Interviewer: What surface does this minibinder cover on the putative arsenate reductase from Actinomycetes?

The target: MSTRPSVLFVCVKNGGKSQMAAALMRQRHGDAVDVYSAGTHPGDKLNTQSVASLEEVGASVTGEHPKPIDPALLDSVQRVIILGDEAHIDQPGSAQVDRWITDEPSTRGIEGARAHGSDPR

The starting binder: SEEEIEEMKKESKKAMKQFKKKAKKYVKDNGVEDVEIAKEVVAEFDAAIAAVEDSDDDDDDDEEFAERAFMKLYVQALRLLARLLFLVLLL

Here is the predicted structure of the unmutated complex.
């Protein structure tokens, strides 16, 4: 047994969706799978509603913070899961990349208020 | 308002149906549609969608609780998708 199964969850800010997916995967399968998360444009802090929702189901984000994609992970993990339709990886490396999209993001909750704000560019 | 809460419930149900559609495609694309765990996950999406339809406690809900209910459904969808991903990673 040379390597464990491994996955990198990616979204834009790494404060909500990718942290939630990673924490939930870790909770159920962390003894058998190496689980990572990152953002294409990491934010400042974890999303408060996301953390609260994880706490309700006993999933932990202890020690987590938004962080950029480590290019070495793109070559070492088995799969990269991009959450949502906004994040893009230009140079994915050798890992297989899948995308999980909701058809219509919530105007509240998971995405927060950015849907109404001006473009921060 | 009751109208905003009802709209959020409709969006939640629509989101869960889209997650189910993505889960079914993921199962098919990775060749695991006959695996019992994969069938169970898809069936659990149906149960989650039905639970949204049967959630008629609007008298107790306000905007804050509706947002929490939506987040609970999103968490459930991610947990179901993580089970499928684990199966796929073992291939």
């Amino acid at each position: 047994m040379s390597t464990r199964p491994s996955v990198l969850f990616v979204c834009v800010k790494n404060g909500g969706k990718s942290q939630m997916a990673a924490a939930l995967m870790r909770q159920r399968h962390g003894d058998a799978v190496d689980v990572y998360s990152a953002g294409t444009h990491p934010g400042d802090k974890l999303n408060t509603q996301s953390v609260a929702s994880l706490e309700e189901v006993g999933a932990s984000v202890t020690g987590e913070h938004p962080k950029p994609i480590d290019p070495a992970l793109l070559d070492s993990v088995q799969r990269v899961i991009i959450l949502g339709d906004e994040a893009h990886i230009d140079q994915p490396g050798s890992a297989q990349v899948d995308r999980w999209i909701t058809d219509e993001p919530s105007t509240r909750g998971i995405e927060g208020a950015r849907a109404h704000g001006s473009d921060p560019r | 308002s009751e109208e905003e809460i009802e709209e959020m419930k409709k969006e939640s149900k629509k989101a869960m149906k889209q997650f189910k559609k993505k889960a079914k495609k993921y199962v098919k694309d990775n060749g695991v549609e006959d695996v019992e765990i994969a069938k169970e996950v898809v069936a659990e999406f149906d149960a989650a969608i039905a639970a949204v339809e049967d959630s008629d406690d609007d008298d107790d809900d306000d905007e804050e609780f509706a947002e929490r209910a939506f987040m609970k459904l999103y968490v459930q969808a991610l947990r179901l998708l993580a089970r499928l991903l684990f199966l796929v990673l073992l291939l």

Designer: A largely hydrophobic patch of helices and strands with charged edges. The binder's third helix lies across target Met20, Leu24, Met25 and Trp100, while its first runs beside target Asp98 to Asp103. All structures and outcomes here are computed, with no experimental testing. Each candidate makes swaps in the parent, the best binder so far, and only an improvement is carried forward.

Interviewer: What about Y26F+Y74D? Binder Tyr26, in the first helix, hydrogen-bonds to target Arg79 and Asp98; Tyr74, in the third, meets target Lys17, Met20 and Thr102.

Designer: The predicted effect is neutral. Phe26 trades those bonds for contact with target Trp100, which may compensate, while Asp74 disengages.

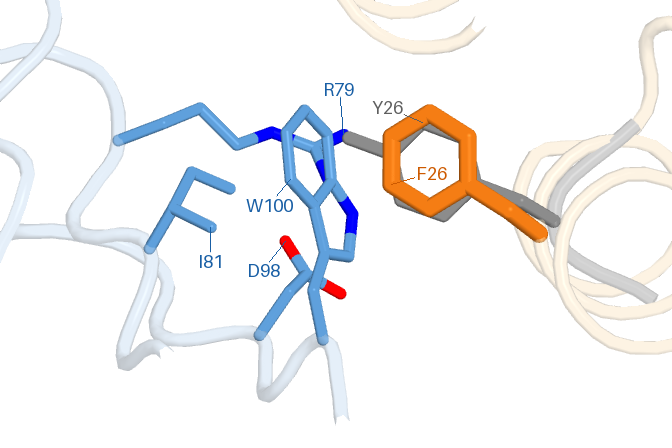
Y26F beside target Arg79, Asp98 and Trp100, with the old side chain gray, the new orange and target residues blue. These views use one predicted model apiece and draw its polar contacts as dashes; the description keeps to bonds found in a majority of the models.

Interviewer: And F70V+M71A? On the third helix, Phe70 touches target Ile110, and Met71 target Met20, Gln49 and Ser53.

Designer: The modelled interaction holds level. Val70 loses contact and Ala71 only grazes target Ser53, so bulk here seems dispensable.

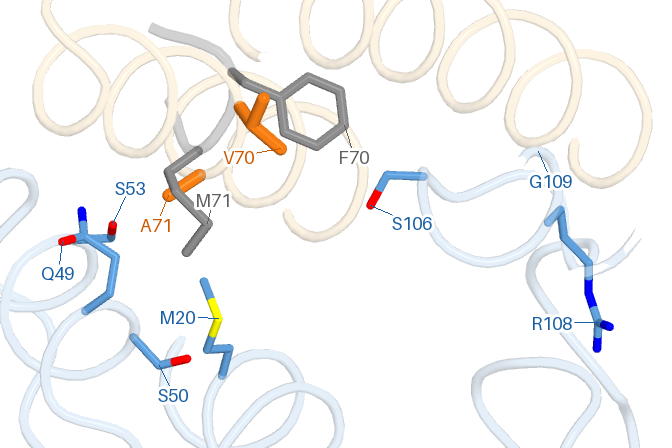
F70V+M71A near target Met20, Gln49 and Ser53.

Interviewer: E67D+R68E? Nearby, binder Glu67 brushes target Gln49 and Arg108, and Arg68 brushes target Glu56.

Designer: It matches the parent in silico. Both new residues just reach target Gln49, probably too lightly to matter.

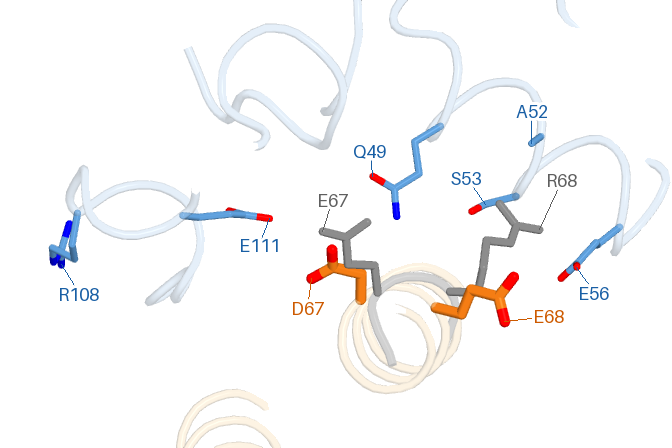
E67D+R68E with target Gln49, Glu56 and Arg108.

Interviewer: E63D+E67R reverses that same Glu67's charge and shortens Glu63, which is clear of the target.

Designer: No real change is predicted. Arg67 settles against target Gln49 as binder Met71 leaves it, perhaps an even exchange.

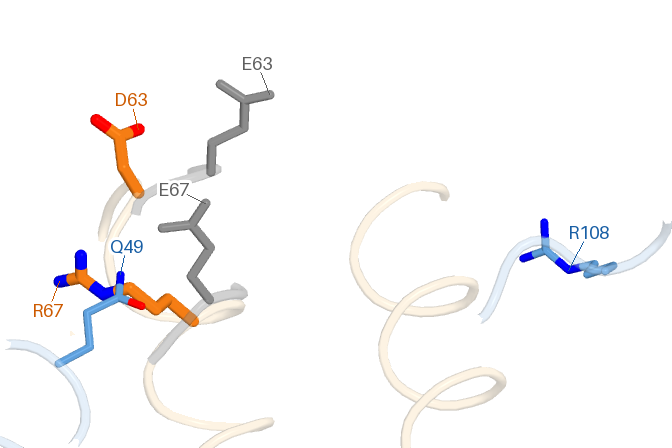
E63D+E67R with target Gln49 and Arg108.

Interviewer: V75I+R79T? Midway along the third helix, Val75 meets target Leu24 and Val57, and the binder's own Arg79 also leans on that leucine.

Designer: This is expected to be a stronger binder, and it becomes the parent. Ile75 keeps both contacts and adds target Ser53; Thr79 skims target Leu24 and Arg28. Isoleucine may fill the space better, and removing a positive charge near Arg28 may help, but their contributions can't be separated.

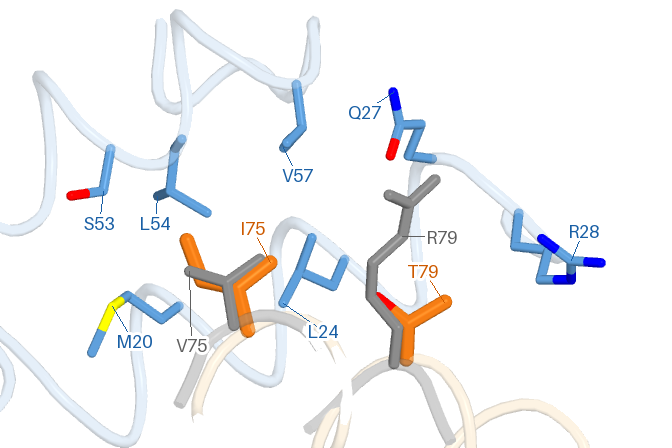
V75I+R79T among target Leu24, Arg28, Ser53 and Val57.

Interviewer: Q18M+E67D? In this parent, first-helix Gln18 hydrogen-bonds to target Asp103, and Glu67 has no lasting partner.

Designer: The modelled interface deteriorates. Met18 loses touch, while Asp67 grazes target Gln49. Methionine cannot replace the amide's hydrogen bond, a plausible cost.

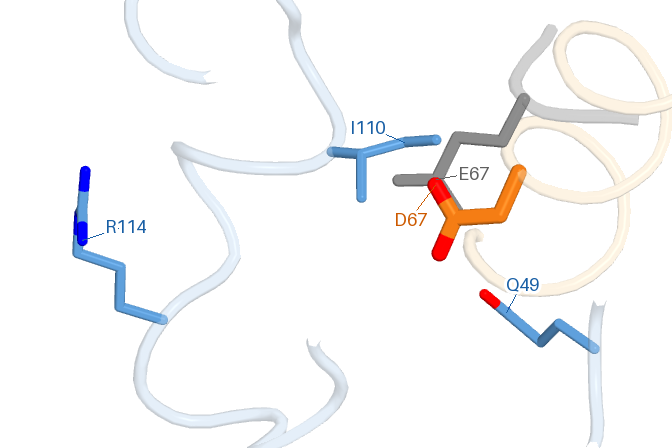
E67D with target Gln49, Ile110 and Arg114.

Interviewer: E4R+F86Y? Near the binder's opposite ends, Glu4 brushes target Ile110 and Phe86 rests against target His29, Ala32 and Val33.

Designer: The prediction is about the same. Arg4 sits free, and Tyr86 keeps the ring's contacts, suggesting room for a hydroxyl.

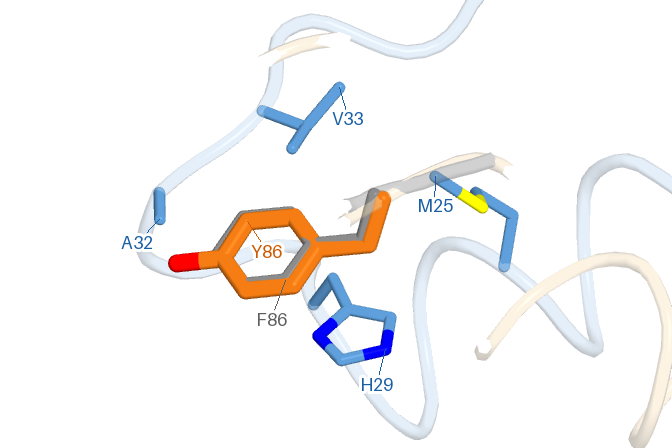
F86Y against target His29, Ala32 and Val33.

Interviewer: A15E+F86Y repeats that ring swap and replaces first-helix Ala15, which lightly touches target Thr102.

Designer: It underperforms badly in silico. Tyr86 keeps its neighbours. Glu15 hydrogen-bonds to the backbone of target Asp103 but brings the two negative charges together, and binder Tyr74 loses target Lys17. Since the previous candidate tolerates F86Y, repulsion at Glu15 is the likelier cause.

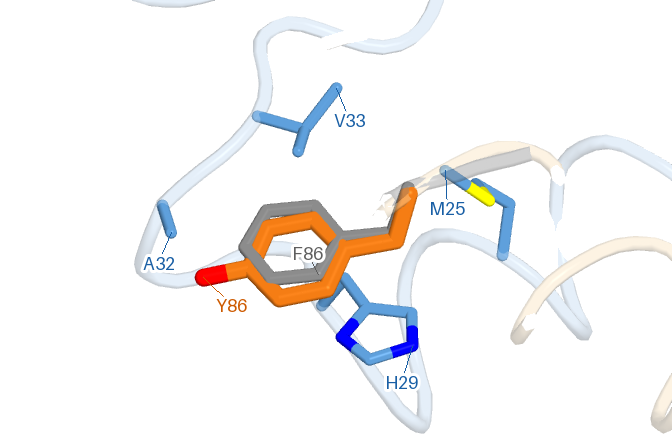
F86Y with target Met25, His29, Ala32 and Val33.

Interviewer: L81M+A82N? In the third helix, Leu81 contacts target Trp100, and Ala82 target Met25.

Designer: The modelled interface improves, making this the new parent. Both contacts persist, and Asn82 adds a hydrogen bond to the backbone of target Ala21. A polar group can suit a greasy patch when it finds a partner, though flexible Met81 may also contribute.

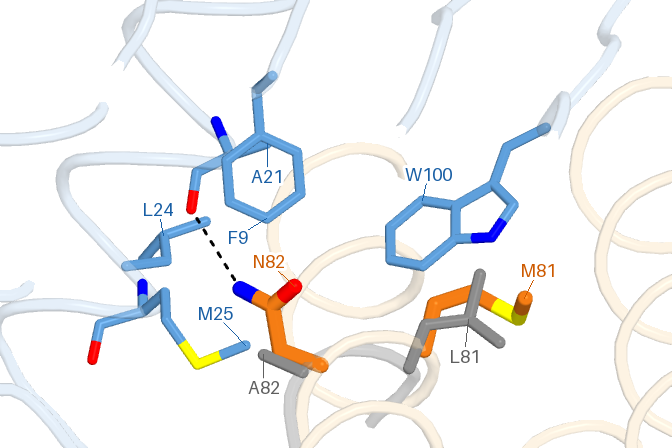
L81M+A82N beside target Ala21, Met25 and Trp100.

Interviewer: E3D+K22R? In the first helix, Glu3 is off the interface, while Lys22 hydrogen-bonds to target Arg99's backbone and lies against target Trp100.

Designer: The predicted effect is negative. Asp3 stays free, and Arg22 bonds to target Ile101's backbone instead. Lysine's original placement may fit better.

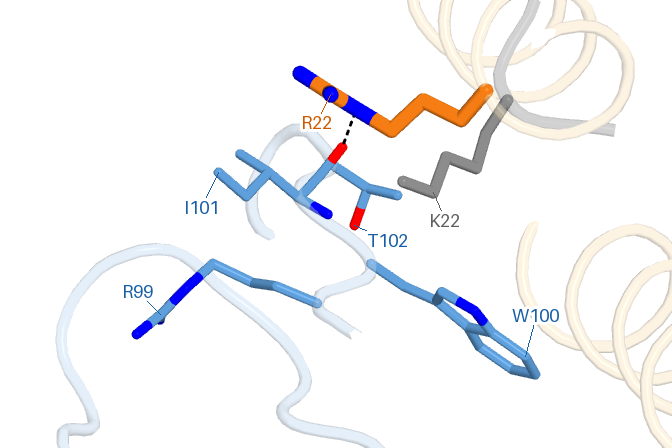
K22R near target Arg99, Trp100 and Ile101.

Interviewer: V88A+L89M? At the third helix's end, Val88 grazes target Arg79. Leu89 meets target Pro5, Gln78 and Arg79, with a backbone hydrogen bond to Gln78.

Designer: Predicted binding is essentially unchanged. Ala88 still grazes the arginine; Met89 exchanges target Gln78 for Val33. This end appears adaptable.

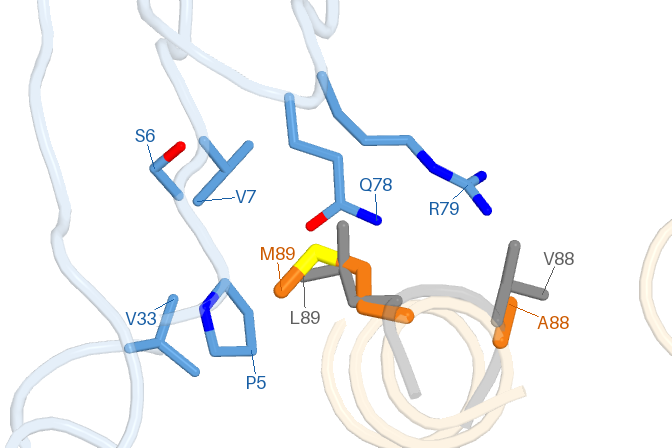
V88A+L89M with target Pro5, Val33, Gln78 and Arg79.

Interviewer: E11F+F19N? On the first helix, Glu11 skims target Glu104, Pro105 and Ser106, and Phe19 covers target Trp100 and Thr102.

Designer: The modelled interaction gets weaker. Phe11 settles on target Glu104 and Pro105, but Asn19 makes only faint contact, and binder positions 19, 22 and 78 all lose target Trp100. Uncovering that tryptophan probably outweighs the gain.

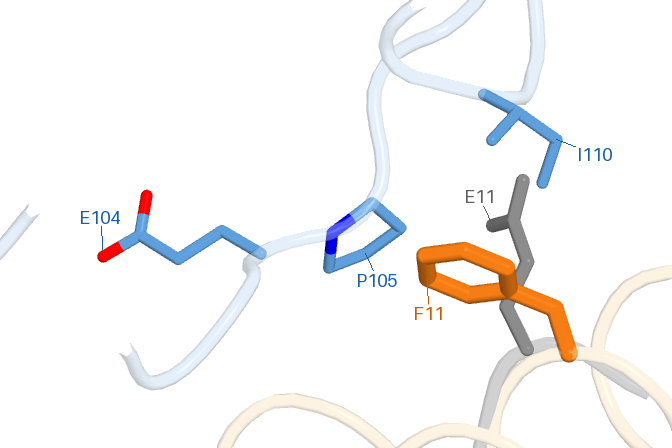
E11F near target Glu104 and Pro105, with the old binder overlaid on the new pose.

Interviewer: E3Q+R83H? Binder Glu3 is free, while third-helix Arg83 lies against target Arg28 despite their shared charge.

Designer: This is expected to be a much weaker binder. Gln3 remains free, His83 scarcely reaches target Arg28 and His29, and binder Lys22 loses target Arg99 and Trp100. Arginine's long side chain may supply packing worth more than the repulsion costs.

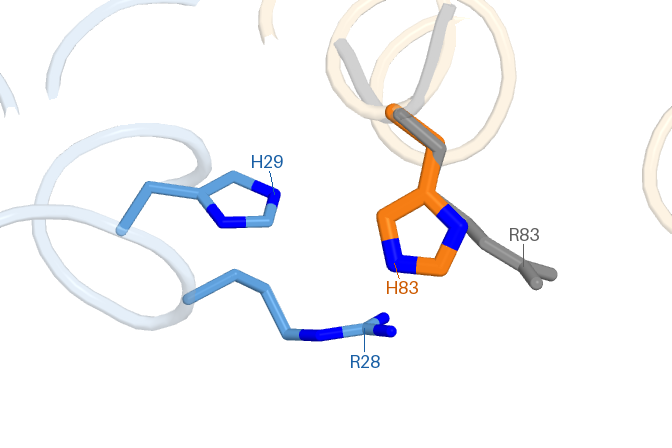
R83H beside target Arg28 and His29.

Interviewer: E3K+L78K? Besides that free glutamate, it changes binder Leu78, nestled among target Met20, Ala21, Leu24 and Trp100.

Designer: It underperforms in silico. Lys3 finds no partner, Lys78 only brushes target Lys17, Met20 and Leu24, and neighbouring contacts loosen. Burying a charge in this hydrophobic centre is probably costly.

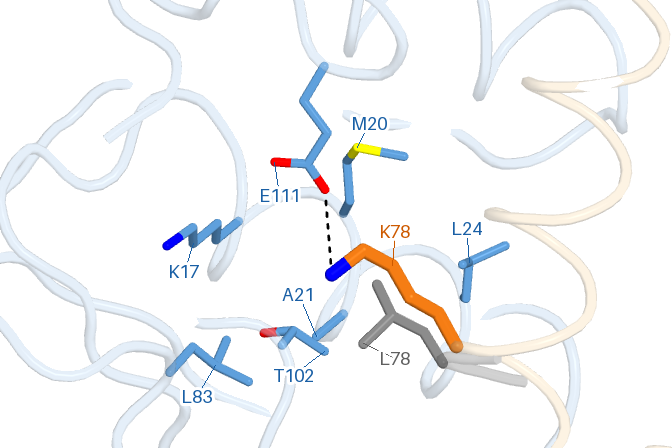
L78K among target Lys17, Met20, Ala21 and Leu24.

Interviewer: M71N+L89Y? Binder Met71 now touches target Met20, Ser50 and Ser53, and Leu89 still meets target Pro5, Gln78 and Arg79.

Designer: The modelled interface is comparable to the parent's. Asn71 hydrogen-bonds to target Ser53, Tyr89 retains target Arg79, and binder Leu90 picks up target Val7 and Val33, perhaps offsetting the lost packing.

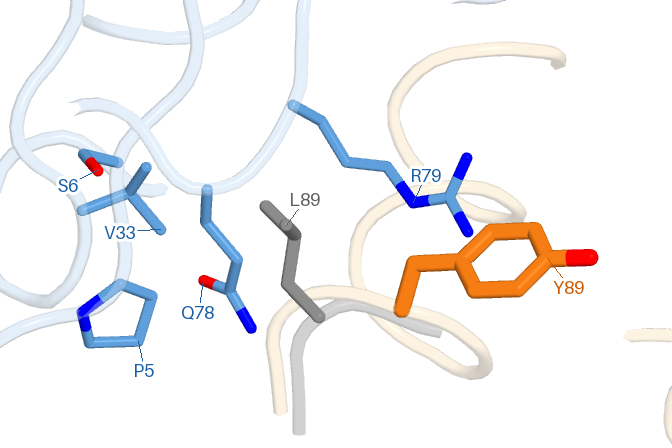
L89Y near target Pro5, Gln78 and Arg79.

Interviewer: Y74S+I75M? Binder Tyr74 rests on target Lys17 and Met20, and Ile75 on target Leu24, Ser53, Leu54 and Val57.

Designer: A weaker binder is expected. Ser74 disengages, while Met75 keeps the same neighbours. Losing the tyrosine is tolerated in Y26F+Y74D, so methionine may fit less snugly than branched isoleucine, although the parents differ and neither swap is isolated.

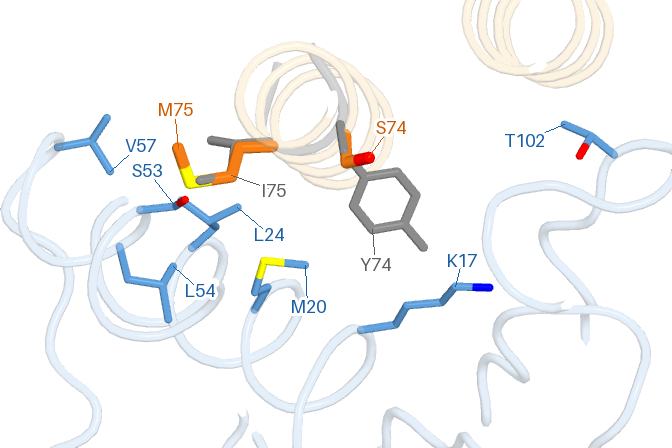
Y74S+I75M with target Lys17, Met20, Leu24 and Val57.

Interviewer: L78M+L85V? That changes the binder's central Leu78 and its Leu85, which touches target Phe9, Met25, Ile81 and Trp100.

Designer: Here the modelled interface deteriorates. Met78 gains target Lys17 and Leu83, but both new residues miss target Trp100, and Val85 also loses target Phe9. Valine may be too short for this hollow.

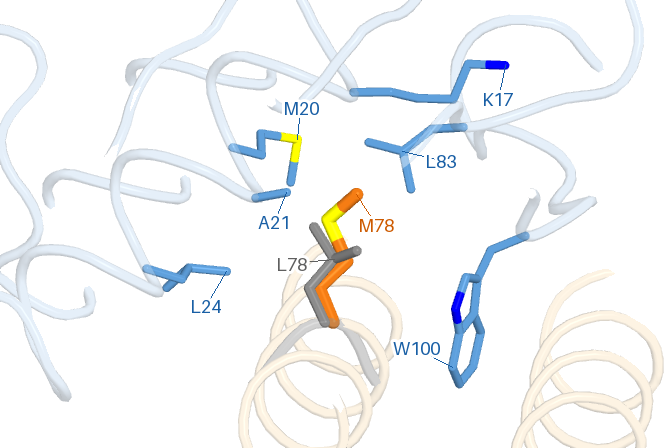
L78M among target Lys17, Met20, Leu83 and Trp100.

Interviewer: E67R+F86Y? Binder Glu67 grazes target Gln49, and Phe86 remains against target His29, Ala32 and Val33.

Designer: The predicted effect is neutral. Arg67 makes fuller contact with that glutamine and Tyr86 keeps the ring's neighbours, consistent with both positions being tolerant.

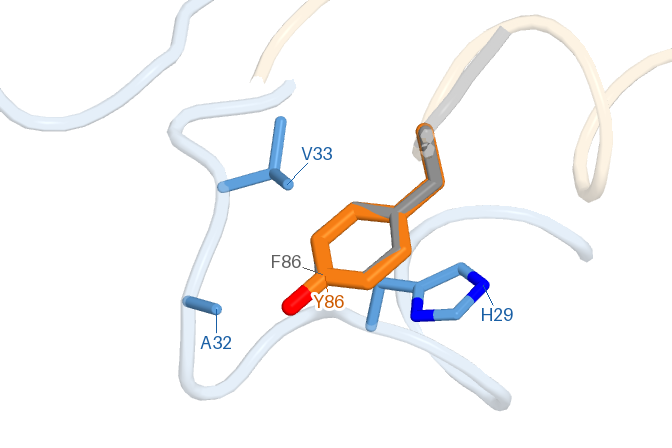
F86Y beside target His29, Ala32 and Val33.

Interviewer: E67Q+R83E? It changes the same Glu67, plus binder Arg83 alongside target Arg28.

Designer: The modelled interaction gets weaker. Gln67 brushes target Thr107, and Glu83 forms a salt bridge with target Arg28 and a hydrogen bond to target His29. Those attractive contacts don't explain the result, though binder Leu78 does lose target Trp100.

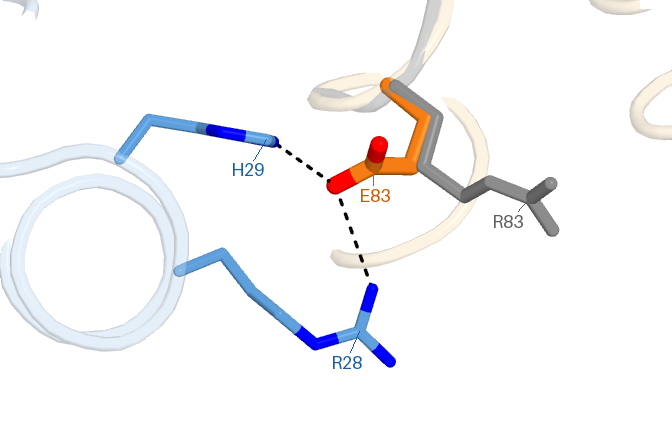
R83E with target Arg28 and His29.

Interviewer: Which design comes out best overall?

Designer: The one carrying V75I+R79T+L81M+A82N. It far outperforms the start in silico, and its interface is confidently predicted.

Its sequence: SEEEIEEMKKESKKAMKQFKKKAKKYVKDNGVEDVEIAKEVVAEFDAAIAAVEDSDDDDDDDEEFAERAFMKLYIQALTLMNRLLFLVLLL

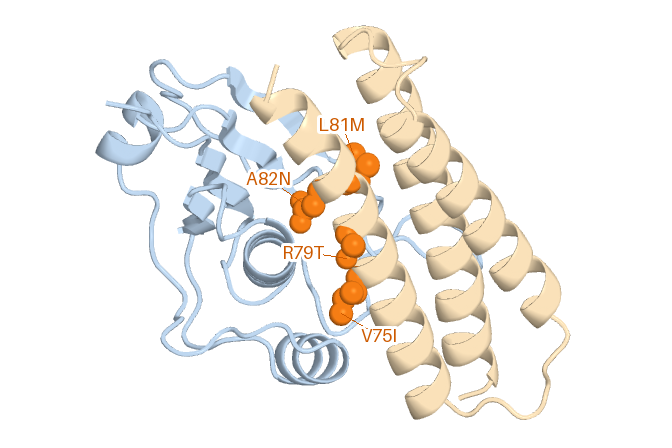
The final complex, with the target pale blue, the binder pale orange and the V75I+R79T+L81M+A82N side chains as orange spheres.

Interviewer: So what does this target want from a binder?

Designer: The predictions favor a hydrophobic face on the third helix: Ile75 against target Leu24 and Val57, and Leu78, Met81 and Leu85 around target Trp100. Alongside these, they favor a small, neutral Thr79, Asn82 bonding to the target's backbone, a long Arg83 and an aromatic ring at 86. On the first helix, they favor Phe19 and Lys22 against that same tryptophan, a small residue at 15 and a polar one at 18. Binder positions 67, 71, 88 and 89 look permissive.

They argue against an acid at 15, a charge at 78, shrinking 19 or 85, and replacing Arg83 merely because its charge looks mismatched. Because the swaps come in pairs, each single-position preference remains an inference.